# Nanobody design against a bacterial RNA 2',3'-cyclic phosphodiesterase

Target, bacterial RNA 2',3'-cyclic phosphodiesterase: MFLALWPPPELATRLHRVATQQFADQHARCLTAAQIHLTLFYLGPSDTEQRRCAEKVATTLETPPFTLALSRLGHWPRPRVGWIAPEESPLGLITLVSRLQPGLGECGFRIDSRPWQAHLTLVRKLRRPPLSEAIEQPLLWPVSEFVLVESRTRPTGVEYRILQRWPLNDQDLRENHRLC

Starting nanobody, numbered sequentially along the chain: DVQLVESGGGLVQPGGSLRLSCAASGRTVSNLIVGWFRQAPGKAREFVVAILVANYTIDAVSLEGRFTISRDNAKNTVYLQINSLRPEDTAVYYCASVSVRLASNKLVVSKVDYWGQGTLVTVSS

In silico complex, binder last:
């Protein structure tokens, strides 16, 4: 299981096109539109108690919606992945992850020792960098929810199923609720 | 259950540099938002800097970039590098685990969850 931002179908199709157009490696595997996402927190195999704890953290969290401007292309040689990312993470995304991580840590989930970095994997088994360091026109993603996802390994690849959704709420309005 | 232990304080000359360490136990620093505060003699404790996810930082405007925070997840430690030290930097420096919120498009510290015991930095000739 993992927590993620999941692109709407039209955006996912455009991201798949970026994968096929920007990564020229015959051994690489482009993710399908249905597989592309931004991981917030990897939970791993989880029992019912761990899942309930994660769901409680997610349900009690209130952070404002934000827009991602996806433009920067890159390659991580060790995991052999090609990715797209925002040039800068919006403050709403930084706030969301910075509030999720401590709560999920109290649930006993292990955190990756490397710093979290906002990215969407587009290509696996990649051996060379993308053709460009950025796309010319950023892909805009208005984000208003985050999701809990289950992964299943199939002979054809990994399948994902959304188990639950949480809306993002305007935190500034919450801070001034007595004025309304 | 979270303990934060500062080290690296001492006596330094004006214009010098110092690196403070904050070792965490009970939880990994990747699960915490860690910051530094300081308290000069006779003054209120003030915020210095904090490090968030993706190495995003919140800095006190008055410090003019002389203070740099970093994190080493393998050592479960946060560092504060203080450059171009001045006599007015003399203070007890506290490591802290903090909570943040978004207010008017600005990330701010909303509370301190755990305090360290502090380490004294004295800047004097």
């Amino acid at each position: 299981m993992f927590l993620a931002l999941w692109p709407p179908p039209e955006l996912a199709t455009r991201l798949h096109r970026v994968a096929t157009q920007q990564f020229a490696d015959q051994h690489a595997r482009c993710l399908t539109a249905a597989q592309i996402h931004l991981t917030l927190f990897y939970l791993g195999p989880s029992d019912t108690e761990q899942r309930r704890c994660a769901e409680k953290v997610a349900t009690t969290l209130e952070t404002p919606p934000f827009t991602l401007a996806l433009s920067r292309l890159g390659h991580w040689p060790r995991p052999r992945v090609g990715w797209i990312a925002p040039e800068e993470s919006p403050l709403g995304l930084i706030t969301l992850v910075s509030r999720l991580q401590p709560g999920l840590g109290e649930c006993g989930f292990r955190i990756d020792s490397r710093p979290w970095q906002a990215h969407l994997t587009l290509v696996r088994k990649l051996r060379r960098p993308p053709l460009s360091e950025a796309i010319e026109q950023p892909l805009l993603w208005p984000v208003s929810e985050f999701v809990l996802v289950e992964s299943r390994t199939r002979p054809t690849g990994v399948e994902y199923r959304i188990l639950q959704r949480w809306p993002l709420n305007d935190q500034d309005l919450r801070e001034n609720h007595r004025l309304c | 259950d979270v303990q934060l232990v500062e080290s690296g304080g001492g006596l330094v000359q004006p214009g010098g540099s110092l690196r403070l360490s904050c070792a965490a136990s009970g939880r990994t620093v990747s699960n915490l938002i860690v910051g530094w505060f300081r308290q000069a003699p006779g003054k209120a404790r003030e915020f210095v800097v904090a490090i968030l996810v993706a190495n995003y930082t919140i800095d006190a405007v008055s410090l003019e970039g002389r203070f740099t925070i970093s994190r080493d997840n393998a050592k479960n430690t946060v560092y504060l590098q203080i450059n171009s030290l001045r006599p007015e930097d003399t203070a007890v420096y506290y490591c802290a685990s903090v909570s943040v919120r978004l207010a008017s498009n600005k990330l701010v510290v909303s509370k301190v969850d755990y305090w360290g015991q502090g380490t004294l930095v004295t800047v004097s000739s």

All structures and outcomes here come from computational prediction, not from measurement.

## Trial 1

Q: What happens when the binder's Ser30 goes to Tyr and Val34 to Leu in CDR1, with Ala54 to Leu in CDR2?

A: Predicted binding is improved, and this design becomes the incumbent, the base for further swaps. Ser30 and Ala54 only graze the target, whereas Tyr30 rests against target Ile111 and Ser113, and Leu54 against target Trp116 and Gln117. Position 34 makes no lasting contact either way. The larger side chains may fill empty space, but no swap is tested alone.

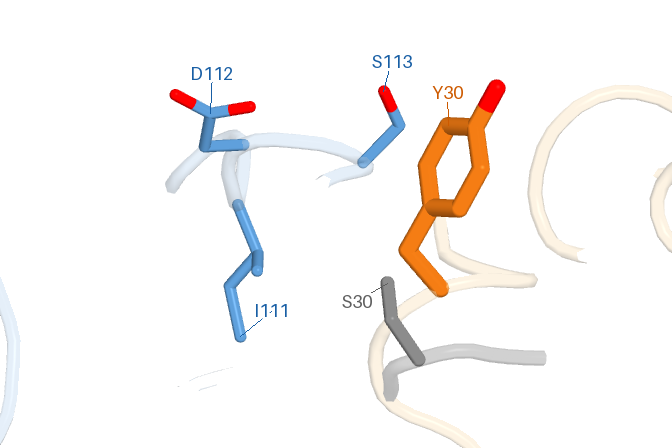
Ser30 to Tyr, with the old side chain gray, the new one orange, and target Ile111, Asp112 and Ser113 blue. Only one of the repeated predictions is pictured each time, with dashes for its possible hydrogen bonds; some don't hold up in repeat predictions, and the text doesn't count them.

## Trial 2

Q: How does the incumbent respond to Tyr30 to Leu, Val53 to Gly and Leu102 to Asn?

A: Predicted binding is greatly reduced, and no reliable pose emerges. In the incumbent, Val53 in CDR2 meets target Ile94 and Val97, while Leu102 in CDR3 meets target Pro64, Leu91 and Thr95. Losing both side chains and the Tyr30 ring probably removes too much hydrophobic contact.

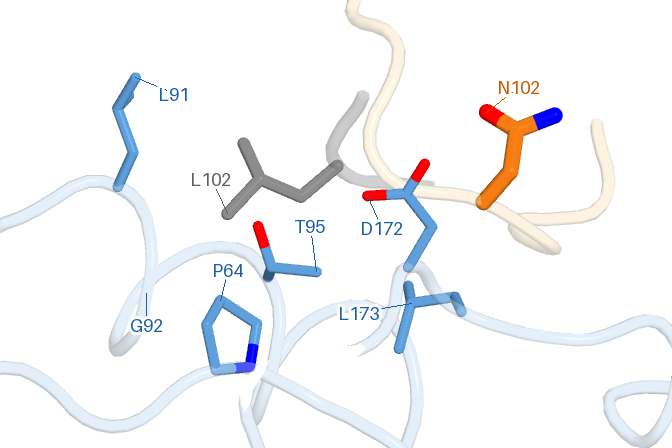
Leu102 to Asn, overlaid on the earlier pose, near target Pro64, Leu91 and Thr95.

## Trial 3

Q: What about Arg101 to Gln, Leu102 to Glu and Ser104 to Arg in CDR3?

A: The combination is predicted to be very harmful. The pose shifts, and of leucine's partners Glu102 keeps only target Leu91. Binder positions 101 and 104 make little contact before or after, so a charge against a nonpolar patch is the likeliest cause.

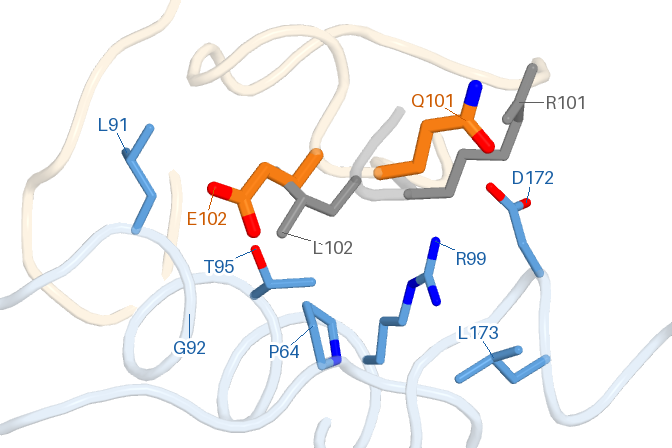
Leu102 to Glu and Arg101 to Gln, with target Pro64, Leu91, Thr95 and Arg99.

## Trial 4

Q: What does Leu54 to Phe do?

A: It reduces predicted binding. Phe54 keeps target Trp116 but trades target Gln117 for Ile94 and Val97, while binder Val53 loses target Ile94. The ring may crowd its neighbor, outweighing a new salt bridge from binder Arg27 to target Glu106.

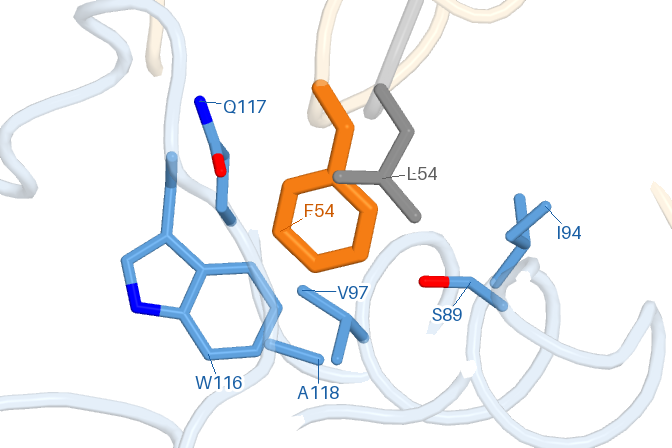
Leu54 to Phe among target Ile94, Val97, Trp116 and Gln117.

## Trial 5

Q: How do Ile33 to Trp and Val53 to Tyr fare together?

A: They are predicted to be harmful. Both rings keep the old contacts. Trp33 adds target Gln101 and a hydrogen bond to the target's Ser98 backbone, and Tyr53 adds target Trp116. However, binder Tyr30 loses target Ser113 and binder Leu102 loses target Thr95, suggesting that bulk here disturbs the fit elsewhere.

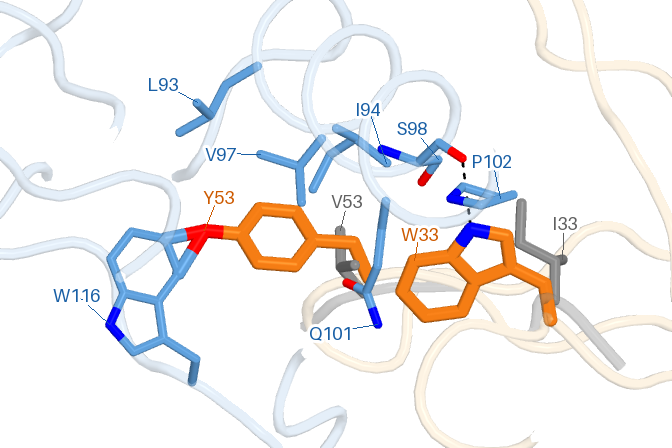
Val53 to Tyr and Ile33 to Trp, with target Ile94, Val97, Ser98, Gln101 and Trp116.

## Trial 6

Q: And Val53 to Leu alone?

A: Predicted binding is reduced. Leu53 keeps target Val97 but leaves target Ile94 for Phe41 and Gln101. Binder Asn31 gains hydrogen bonds, yet Tyr30 slips from target Ile111 and Ser113 to Arg110. Valine's compact shape seems to fit better.

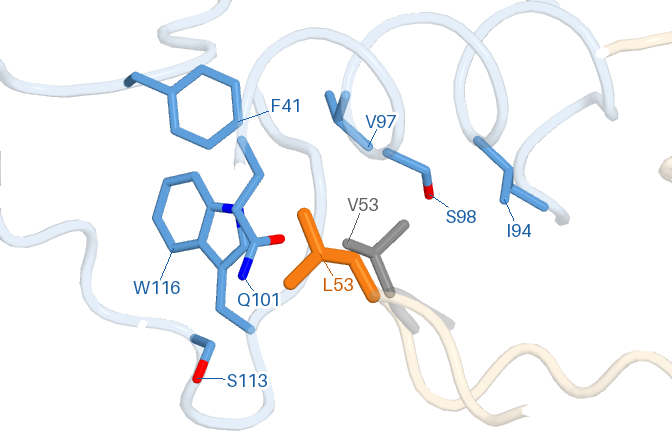
Val53 to Leu among target Phe41, Ile94, Val97 and Gln101.

## Trial 7

Q: What follows from Tyr56 to Asn in CDR2?

A: Predicted binding is sharply reduced. Tyr56 lies against target Leu91 and Ile94, whereas Asn56 merely brushes the latter. A short polar amide is probably poor cover for this hydrophobic helix surface.

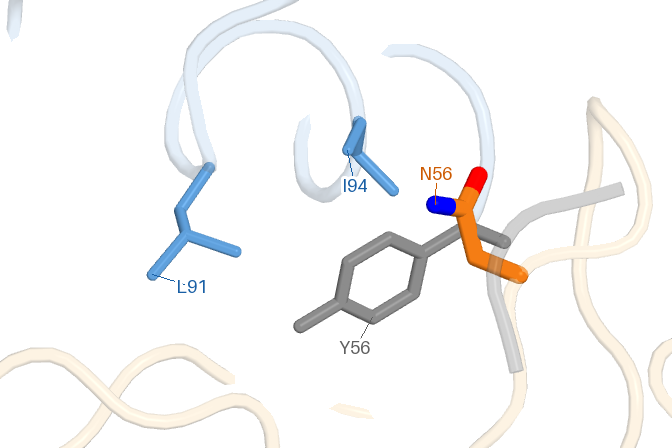
Tyr56 to Asn beside target Leu91 and Ile94.

## Trial 8

Q: How does Tyr56 to Leu compare with the incumbent?

A: This swap is also predicted to be very harmful. The binder cannot be placed with confidence, so its contacts are unknown. Hydrophobicity alone seems insufficient, and target Leu91 and Ile94 may need the ring's reach and flat face.

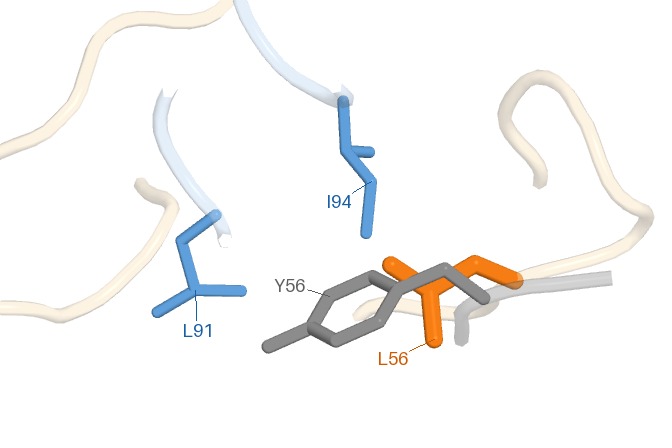
Tyr56 to Leu beside target Leu91 and Ile94.

## Trial 9

Q: What is the effect of Ala103 to Asn in CDR3?

A: Predicted binding is essentially unchanged, and the incumbent stays. Ala103 hardly reaches target Asp172 and Asn103 finds no stable partner, so little seems to be at stake.

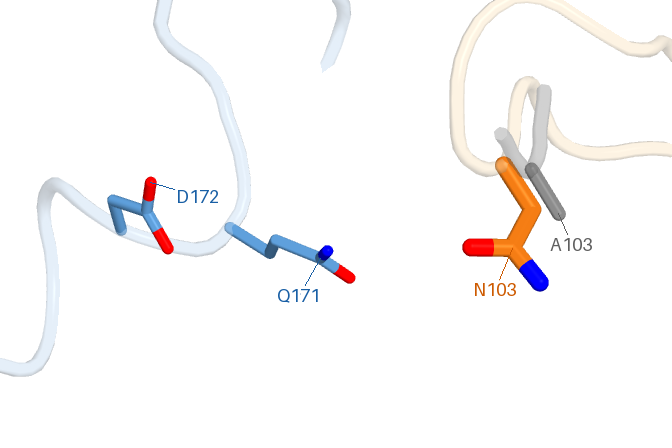
Ala103 to Asn near target Gln171 and Asp172.

## Trial 10

Q: What comes of Ile33 to Leu with Arg101 to Val?

A: The pair is predicted to be helpful and enters the incumbent. Leu33 keeps target Ser98 and Pro102, and Val101 skims target Thr95 and Arg99, where arginine had no regular contact. Binder Asn31 gains hydrogen bonds with target Gln101, though Tyr30 loses target Ile111. CDR1 may sit better, but neither swap can take sole credit.

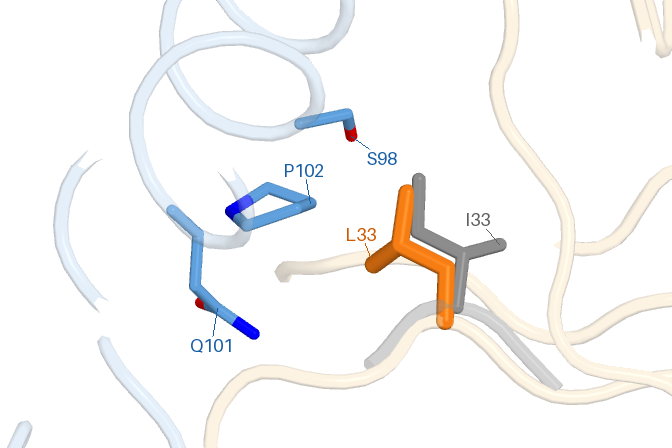
Ile33 to Leu beside target Ser98, Gln101 and Pro102.

## Trial 11

Q: What about Tyr30 to Asn, Leu54 to Ser and Val100 to Ala?

A: Predicted binding is greatly reduced, leaving no dependable pose. In the incumbent, Tyr30 touches target Ser113 and Leu54 touches target Trp116, while Val100 makes only marginal contact. Smaller polar residues at 30 and 54 plausibly forfeit that packing.

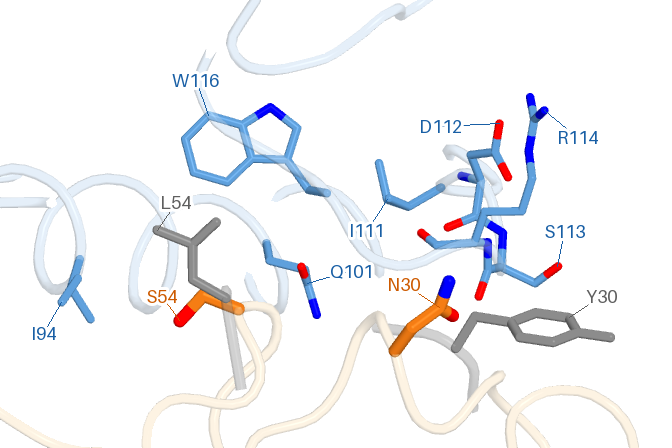
Leu54 to Ser and Tyr30 to Asn, overlaid on the earlier pose, near target Ile111, Ser113 and Trp116.

## Trial 12

Q: How does Leu107 to Gln in CDR3 fare?

A: It is predicted to be very harmful, and the pose becomes uncertain. Leu107 sits against target Ile94 and Thr95. Glutamine is similar in size but polar, which suggests that this spot needs a nonpolar side chain.

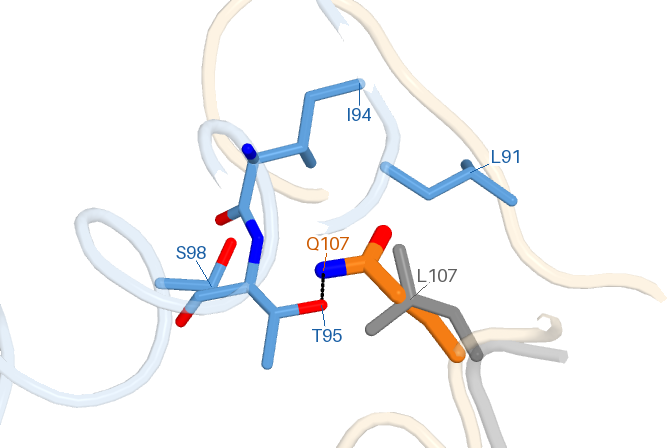
Leu107 to Gln near target Leu91, Ile94 and Thr95.

## Trial 13

Q: What happens with Asn31 to Tyr and Tyr56 to Gln?

A: Predicted binding is much reduced. Tyr31 exchanges hydrogen bonds with target Gln101 for ones to the backbone of target Phe109 and Ile111. Gln56 keeps target Ile94 but loses Leu91. Given trials 7 and 8, removing Tyr56 could explain the drop, leaving Tyr31's own effect unknown.

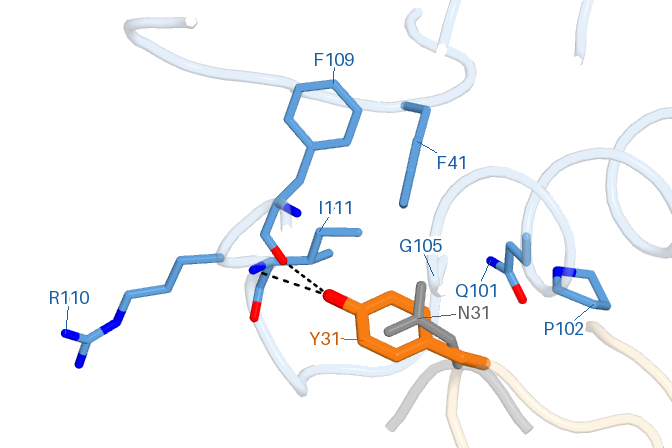
Asn31 to Tyr among target Phe41, Gln101, Phe109 and Ile111.

## Trial 14

Q: What does Arg27 to Tyr in CDR1 do?

A: It improves predicted binding and joins the incumbent. Arg27 has no consistent partner at this stage, whereas Tyr27 lies on target Gly108 and Arg110. Binder Tyr30 regains packing against target Ile111 as Asn31 gives it up. The new ring probably helps seat CDR1 on this target loop.

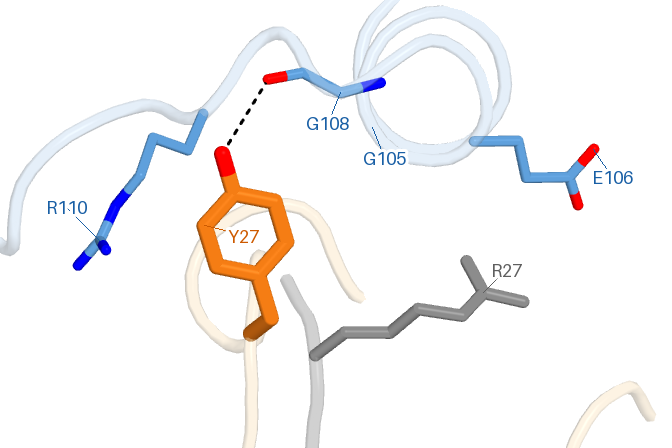
Arg27 to Tyr beside target Glu106, Gly108 and Arg110.

## Trial 15

Q: What if two positions revert, Tyr30 to Ser and Val101 to Arg?

A: Predicted binding is reduced. Ser30 makes a backbone hydrogen bond to target Gln101 but lacks the ring's contacts with target Ile111, Asp112 and Ser113. Binder position 101 stays peripheral, so the missing ring is the likelier cause.

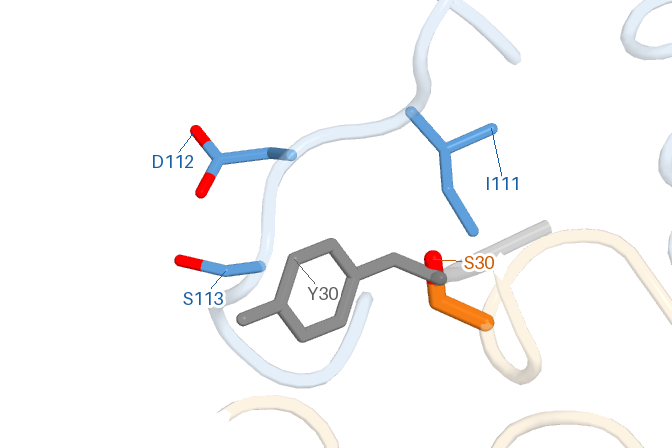
Tyr30 to Ser beside target Ile111, Asp112 and Ser113.

## Trial 16

Q: And Tyr30 to Ser by itself?

A: Alone, it is predicted to be very harmful. The same exchange of packing for a hydrogen bond occurs, isolating the value of Tyr30. The contacts do not explain why the loss is milder alongside binder Arg101.

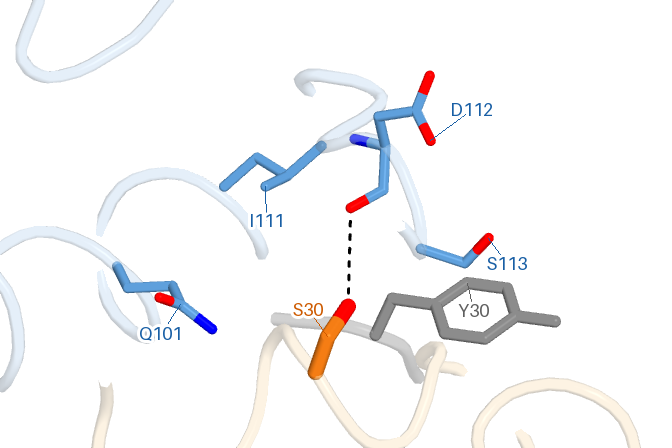
Tyr30 to Ser with target Gln101, Ile111, Asp112 and Ser113.

## Trial 17

Q: What results from Asn31 to Asp?

A: Predicted binding is sharply reduced. Asn31 hydrogen-bonds to the backbone of target Gln101, Phe109 and Ile111. Asp31 loses those bonds, and binder Tyr27, Thr28 and Tyr30 lose some packing. Aspartate's charged side chain cannot donate hydrogen bonds, so it probably suits backbone carbonyls poorly.

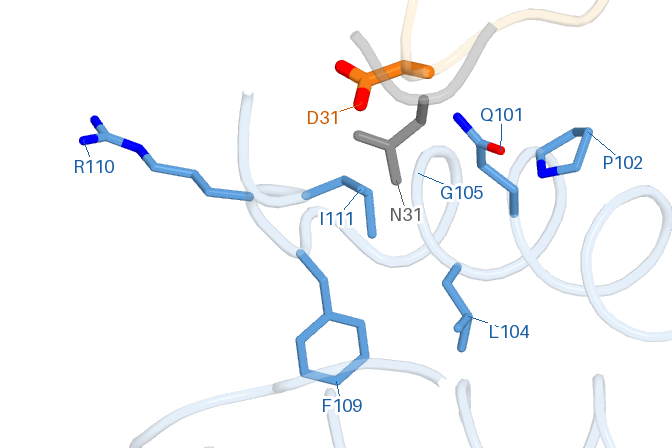
Asn31 to Asp among target Gln101, Gly105, Phe109 and Ile111.

## The final design

The best design comes from trial 14. It carries Arg27 to Tyr, Ser30 to Tyr, Ile33 to Leu, Val34 to Leu, Ala54 to Leu and Arg101 to Val. Predicted binding is greatly improved over the start, with a confidently modelled interface.

Final sequence: DVQLVESGGGLVQPGGSLRLSCAASGYTVYNLLLGWFRQAPGKAREFVVAILVLNYTIDAVSLEGRFTISRDNAKNTVYLQINSLRPEDTAVYYCASVSVVLASNKLVVSKVDYWGQGTLVTVSS

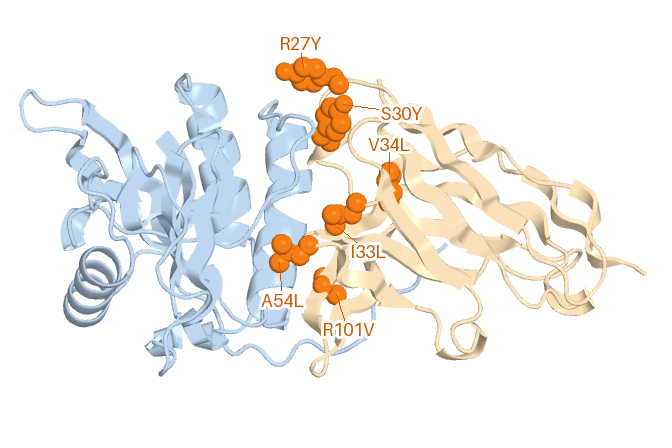
The final complex, with the target pale blue, the binder pale orange and side chains that differ from the start as orange spheres.

## What this target wants

The predictions favor nonpolar cover around the target helix bearing Leu91, Ile94, Thr95 and Val97. The binder supplies it with compact Val53, aromatic Tyr56, Leu102 and Leu107, plus Leu54 against target Trp116.

Along the target loop from Gly108 to Ser113, they favor tyrosines at binder positions 27 and 30, with Asn31 as a neutral hydrogen-bond donor. Binder Leu33 covers target Ser98 and Pro102, and binder Phe37, Phe47 and Val109 meet target Leu179, though that last patch is untested.

They disfavor extra bulk at binder position 53, phenylalanine at 54, aspartate at 31, removal of the rings at 30 or 56, and polar replacements for the contacting leucines. New contacts are no sure gain when established ones are displaced.